# Designing a minibinder against a protein-arginine-phosphatase

The surface covered by the binder combines short helices with several loops, and it mixes hydrophobic side chains with small and polar ones. It belongs to a protein-arginine-phosphatase from Sporomusaceae. The binder is a helical miniprotein of 63 residues.

Target sequence: MFKIVFVCTGNTCRSPMAAALLTELAARAGLAGSIHVESAGIAAGRQPASAGAQAVMRQAGLNLDKHYSRQLSLAQLQNADLILTMTLAHKQTAASMAPGLAGKIYTLAELAGQAGDVVDPYGGSEVQYRNCARQIQQYLQAAWGKIVTLAGKK

Starting binder sequence: SRNEELRLARFLRILYKFIKVYRKKGGKMSESESIKLLRKLAKKSGFVVNKKELKIFKIFLKA

Co-folded model of the target and the binder:
Amino acid sequence: MFKIVFVCTGNTCRSPMAAALLTELAARAGLAGSIHVESAGIAAGRQPASAGAQAVMRQAGLNLDKHYSRQLSLAQLQNADLILTMTLAHKQTAASMAPGLAGKIYTLAELAGQAGDVVDPYGGSEVQYRNCARQIQQYLQAAWGKIVTLAGKK
Amino acid sequence: SRNEELRLARFLRILYKFIKVYRKKGGKMSESESIKLLRKLAKKSGFVVNKKELKIFKIFLKA
């Protein structure tokens, strides 16, 4: 089982959407038994996914009904095979928390062969959440070959 | 170690309290104001922020 953890700030918007989208992509590819996806936040309480994230995922035929935010832990970082952060600052923060694990921490954009950050939709409009989900989906599609290759090497 | 895990968990809970205030202010706090708030929230929990945690916090603020 290849374990992927998505990381953002609060684990209510970006990282839960990324986890749902990658889980769906893996299921459609017949890899649900090979790729396990989680998400966490650097500064997370125990909260459901934001209303905007829930709405956008339902429009894509997915749901976040059972999602509750969780705080990133050292154990989760150690157990993950790949850690994908929404922003460069998230990557740097996670690497600072666990310097020996920096080699498996990437931004989603850089794994997709691109520069930039996934923009935080928190407190934004439905359009901002939809654009965020689209950006995440585009990065996941671009990174898919690398994810499959890494999972196969395990 | 278990002690390191527990200390990190306490620190990250303080970051959660911090981000709630930070977001209510629209993310419009200087680094200096942010550090003052962090220390205030930590003090309420009986937690003294060390140099490593302060460095992590400054990186976190760029997120």

Every structure and every verdict on binding here comes from computation, not from experiment.

At the start, the binder's first helix runs past the target's Leu74, Gln71 and the loop from Ile42 to Gly45, reaching as far as Tyr122. Its third helix and final residue lie against the target helix spanning Ala89 to Met97. Each design changes the running best, which is initially the starting binder, and is compared with it.

## Design 1: I56K

The I56K variant, set against the running best, is predicted to be a much weaker binder. Ile56, in the binder's third helix, rests on the target's Ser96 and Met97. With lysine there, the binder has no reliable modelled position. A charged group is probably a poor replacement for a branched hydrocarbon beside methionine, and Ile56 stays.

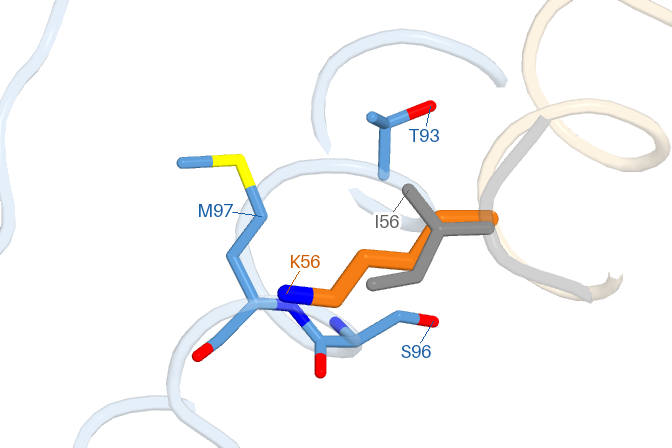
I56K, laid onto the earlier design's pose near Thr93, Ser96 and Met97, with the old side chain gray, the new one orange and the target's residues blue. In every panel, a dashed line is a polar contact in that particular model; a bond that most other predictions lack is treated as absent in the text.

## Design 2: L15F

The L15F form of the binder is expected to grip the target far less tightly. Leu15, in the first helix, only grazes the target's Ile42 and Ala43, yet phenylalanine leaves the docking uncertain. So light a contact does not explain so large a loss, though there may be too little room for a ring. Leucine is kept.

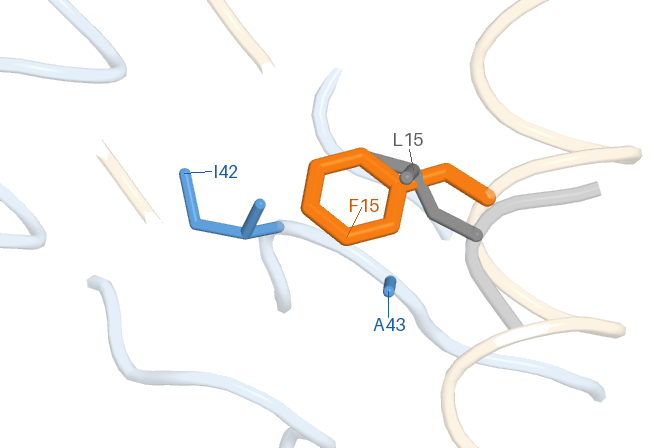
L15F beside the target's Ile42 and Ala43.

## Design 3: R13K/Y16A

Consider R13K/Y16A, which worsens predicted binding. In the binder's first helix, Arg13 brushes the target's Gln71, while Tyr16 covers Ala43, Ala44 and Gly45. The variant settles into no dependable arrangement. Small loop residues leave a surface that a flat ring can lie against, so losing tyrosine is a plausible cause, but the two changes cannot be separated here. Neither is carried forward.

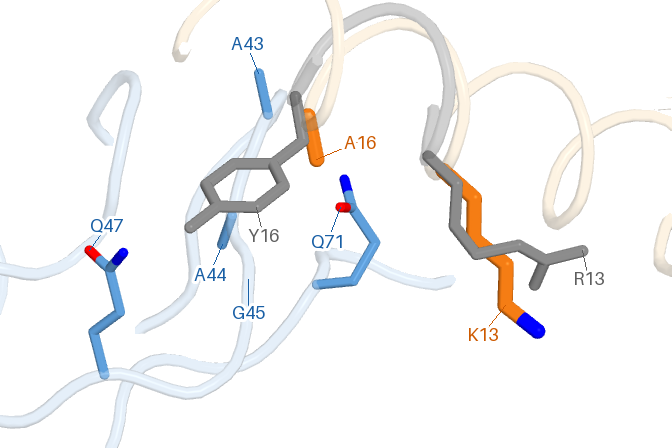
R13K/Y16A with the target's Ala43, Ala44, Gly45, Gln47 and Gln71.

## Design 4: I56H

Under I56H, computed affinity for the target goes down sharply. Histidine replaces the binder's isoleucine against the target's Ser96 and Met97, and the complex can no longer be modelled with confidence. Histidine is often uncharged, so taken with lysine it suggests that polarity or shape matters here as well as charge. The change is dropped.

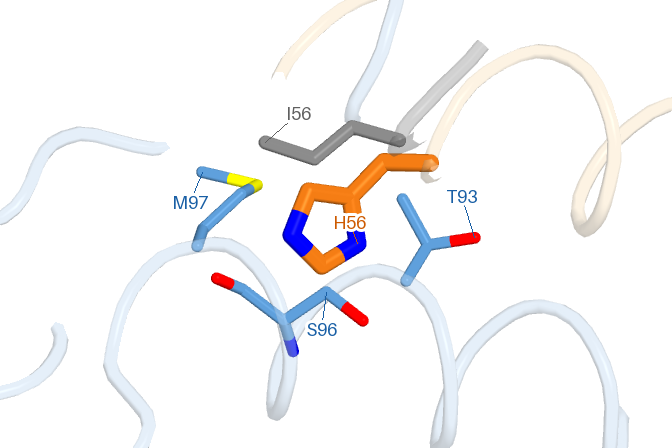
I56H, laid onto the earlier design's pose near the target's Thr93, Ser96 and Met97.

## Design 5: A63Y

Carrying A63Y, the binder is predicted to bind worse than the running best. Ala63, the binder's last residue, sits against the target's Ala89. With tyrosine, the binder's placement becomes doubtful. A chain end might seem free to take any side chain, but this one may lie too close to the target for a large ring. Alanine remains.

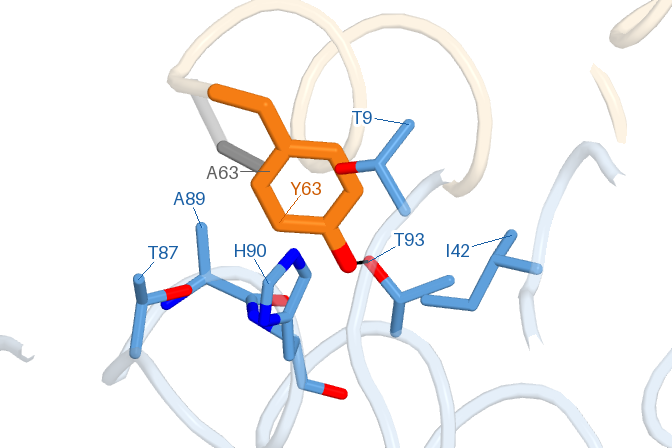
A63Y among the target's Thr9, Ile42, Thr87, Ala89, His90 and Thr93.

## Design 6: I56F

The I56F variant's predicted grip on the target is looser than before. No trustworthy pose shows phenylalanine taking over the binder's contact with the target's Ser96 and Met97. The loss is smaller than with lysine or histidine, which suggests that this site prefers a nonpolar side chain and also prefers isoleucine's compact, branched shape. Ile56 is retained.

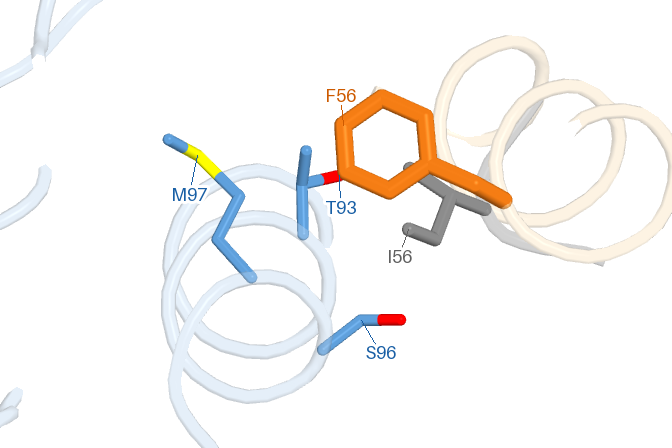
I56F near the target's Thr93, Ser96 and Met97.

## Design 7: R23V

The R23V variant is modelled as a far weaker binder than the running best. Arg23, in the binder's first helix, forms a salt bridge with the target's Asp120 and lies against Tyr122. Valine has neither the charge nor the reach, and the variant finds no convincing position on the target. Either loss could be responsible, and arginine stays.

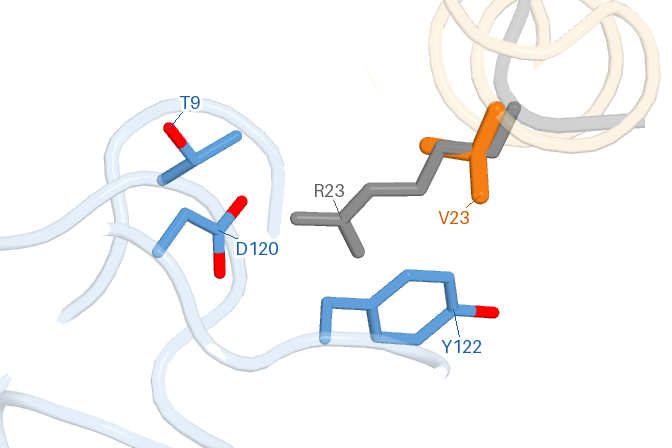
R23V, laid onto the earlier design's pose near the target's Thr9, Asp120 and Tyr122.

## Design 8: A9I

The A9I form is predicted to grip the target less tightly. Ala9, in the binder's first helix, lightly touches the target's Gln71, whereas isoleucine makes no lasting contact. Elsewhere, the binder's Ile56 loses its contact with the target's Met97. The added bulk may shift the binder slightly while gaining nothing in return, and the change is set aside.

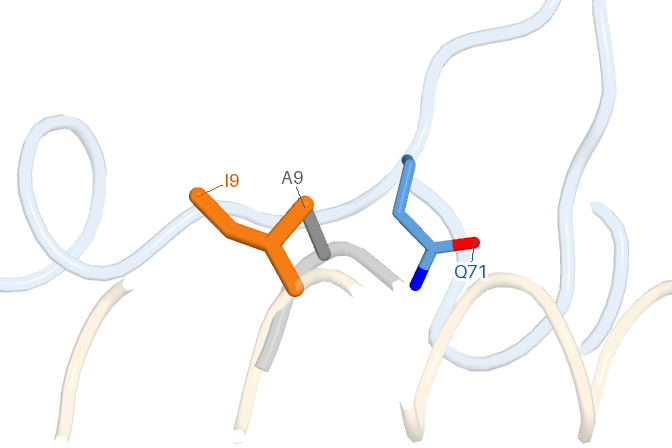
A9I beside the target's Gln71.

## Design 9: Y16F

Consider Y16F, which lowers predicted affinity. The binder's ring still covers the target's Ala43, Ala44 and Gly45, and now reaches Gln47 too, so the contacts do not account for the loss. Only the hydroxyl has gone, and it may suit the polar backbone of this loop or the surrounding water. The running best keeps Tyr16.

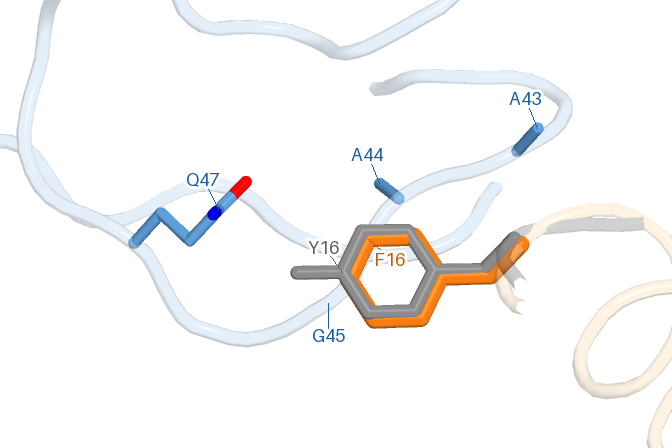
Y16F with the target's Ala43, Ala44, Gly45 and Gln47.

## Design 10: I59F

Under I59F, computed affinity goes up. Ile59, in the binder's third helix, lies on the target's Gln92 and Thr93. Phenylalanine keeps both contacts and extends to Ser96, one helical turn along. The binder's neighbouring Phe60 also gains a backbone hydrogen bond with the target's Thr93.

These target residues are polar, but their carbon atoms offer a surface that a broad ring can plausibly cover better than isoleucine does. This design becomes the running best.

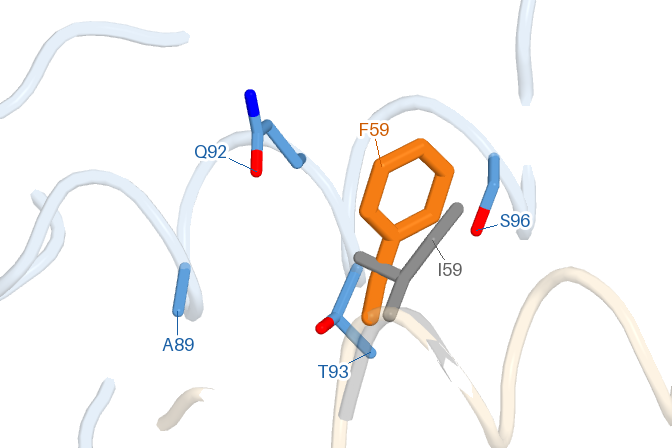
I59F against the target's Ala89, Gln92, Thr93 and Ser96.

## Design 11: F59N

Carrying F59N, the binder is expected to bind much worse than the running best. The ring that spans the target's Gln92, Thr93 and Ser96 gives way to a short amide, and the docking becomes unreliable. Asparagine could in principle hydrogen-bond to these residues, but the result suggests that covering them matters more. Phe59 stays.

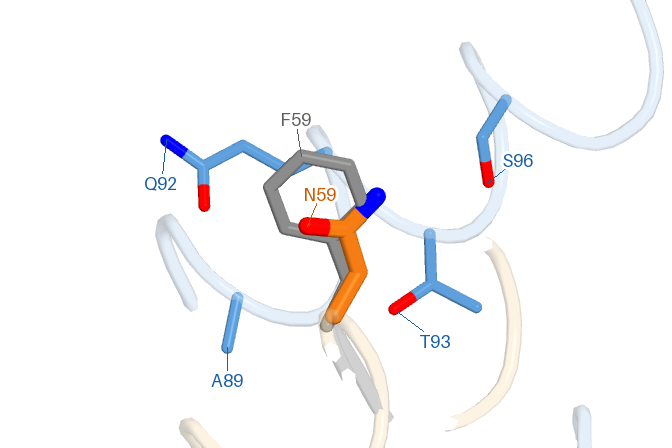
F59N near the target's Ala89, Gln92, Thr93 and Ser96.

## Design 12: F59T

The F59T variant's modelled grip is looser than that of the running best. Threonine holds on to the target's Gln92 and Thr93 but falls short of Ser96, as isoleucine did. Its branched shape and methyl group may explain why it costs less than asparagine. All four residues fit a preference for a large nonpolar surface at binder position 59, and phenylalanine is kept.

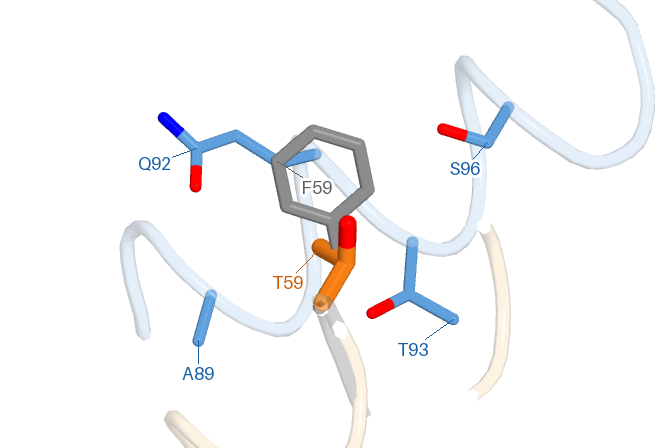
F59T near the target's Ala89, Gln92, Thr93 and Ser96.

## Design 13: L8F/I19H

The L8F/I19H variant, set against the running best, is predicted to be a stronger binder. Both changes are in the binder's first helix. Leu8 touches the target's Leu74 and Met97, and phenylalanine adds Leu72, Ser73 and Leu77, spreading over a largely hydrophobic patch. Ile19 touches the target's Ala43, and histidine keeps that contact while adding Thr9, a suitable neighbour for a polar ring.

Between the two, the binder's Leu12 gains contacts with the target's Ile42, Leu72 and Met97, as though the helix now seats more closely. Neither change is tested alone, so the credit belongs to the pair. Both enter the running best.

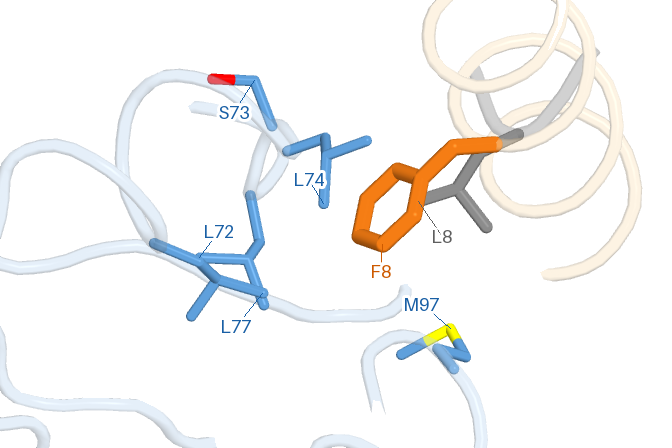
L8F with the target's Leu72, Ser73, Leu74, Leu77 and Met97.

## Design 14: A9K

The A9K form is computed to grip the target less tightly. Like alanine, lysine only skims the target's Gln71. The binder's Leu12 gains a backbone hydrogen bond with Gln71, so the contacts offer no clear reason for the decline. Since isoleucine also does worse, binder position 9 seems to prefer a small residue, and Ala9 remains.

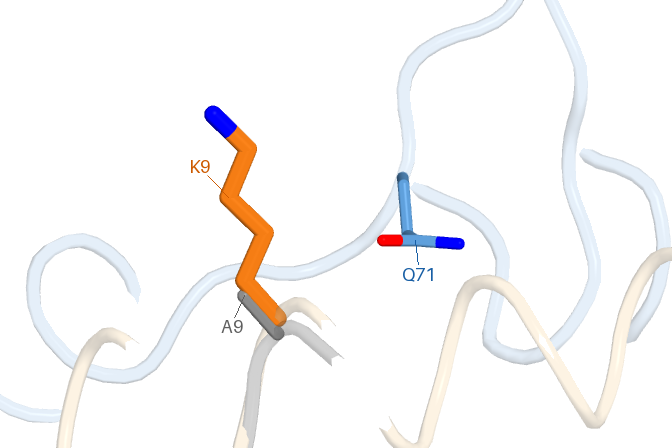
A9K beside the target's Gln71.

## Design 15: E4P

Consider E4P, which leaves predicted binding about where it is. Glutamate and proline alike make only glancing contact with the target's Leu74. Proline usually disrupts a helix, but binder position 4 lies near the start of the first one, where it is more easily accommodated. With no clear gain, the running best keeps Glu4.

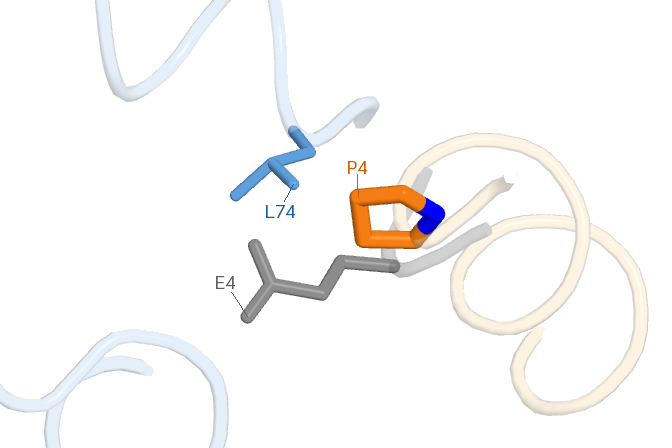
E4P beside the target's Leu74.

## Design 16: A63Y

Under A63Y, now made on a binder containing Phe8, His19 and Phe59, predicted affinity falls steeply. In this background the binder's Ala63 sits against both Ala89 and His90 of the target. Tyrosine again leaves the complex without a well-defined arrangement. The same direction in two backgrounds supports the inference that space is limited here, and alanine stays.

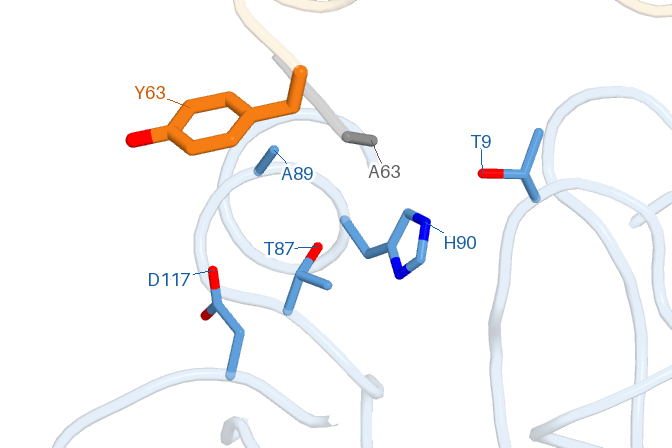
A63Y among the target's Thr9, Thr87, Ala89, His90 and Asp117.

## Design 17: L38F

Carrying L38F, the binder is predicted to bind better than the running best. Position 38 is in the binder's second helix, and neither leucine nor phenylalanine there makes sustained contact with the target. Elsewhere, the binder's Phe11 comes to rest on the target's Met97, while its Phe59 loses contact with Thr93.

The effect is probably indirect: a larger side chain may adjust how the binder's helices sit together, and thus the face they present. The change is carried forward.

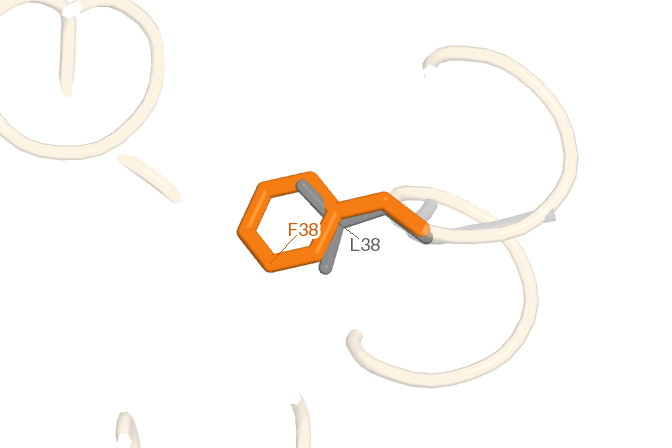
L38F, with no target residue close enough to be drawn.

## The final design

The best design overall combines L8F/I19H/L38F/I59F. It is predicted to bind far better than the starting binder, and its interface is modelled with confidence.

Final binder sequence: SRNEELRFARFLRILYKFHKVYRKKGGKMSESESIKLFRKLAKKSGFVVNKKELKIFKFFLKA

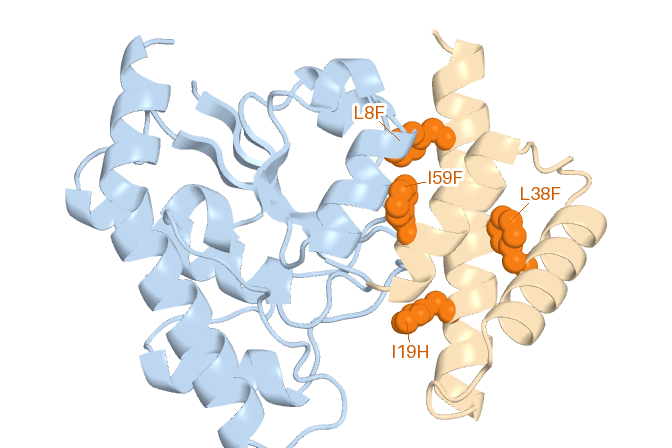
The whole final complex, with the target pale blue, the binder pale orange and the side chains that differ from the start as orange spheres.

## What this target wants from a binder

The predictions favor hydrophobic side chains around the target's Met97, which the binder's Phe8, Phe11, Leu12 and Ile56 all touch in the final model. Phe8 also covers the target's patch of Leu72, Leu74 and Leu77, although its benefit is seen only together with His19, which meets Thr9 and Ala43.

Along the target's helix from Gln92 to Met97, they favor compact isoleucine at binder position 56 and a broad nonpolar ring at 59. Next to these, the binder's Phe60, which is never varied, lies on the target's Thr9, Ile42 and Ala43 and makes a backbone hydrogen bond with Thr93.

On the target's loops, they favor tyrosine at binder position 16, over Ala43 to Gly45, and arginine at 23. That arginine still lies against the target's Tyr122 in the final model, though its starting salt bridge to Asp120 is no longer seen. Away from the interface, phenylalanine is preferred to leucine at binder position 38.

The computed results argue against lysine, histidine or phenylalanine at binder position 56, small polar residues at 59, valine at 23 and removal of the hydroxyl at 16. They also favor keeping alanine at 9 and 63 and leucine at 15, where every larger side chain tried lowers predicted binding.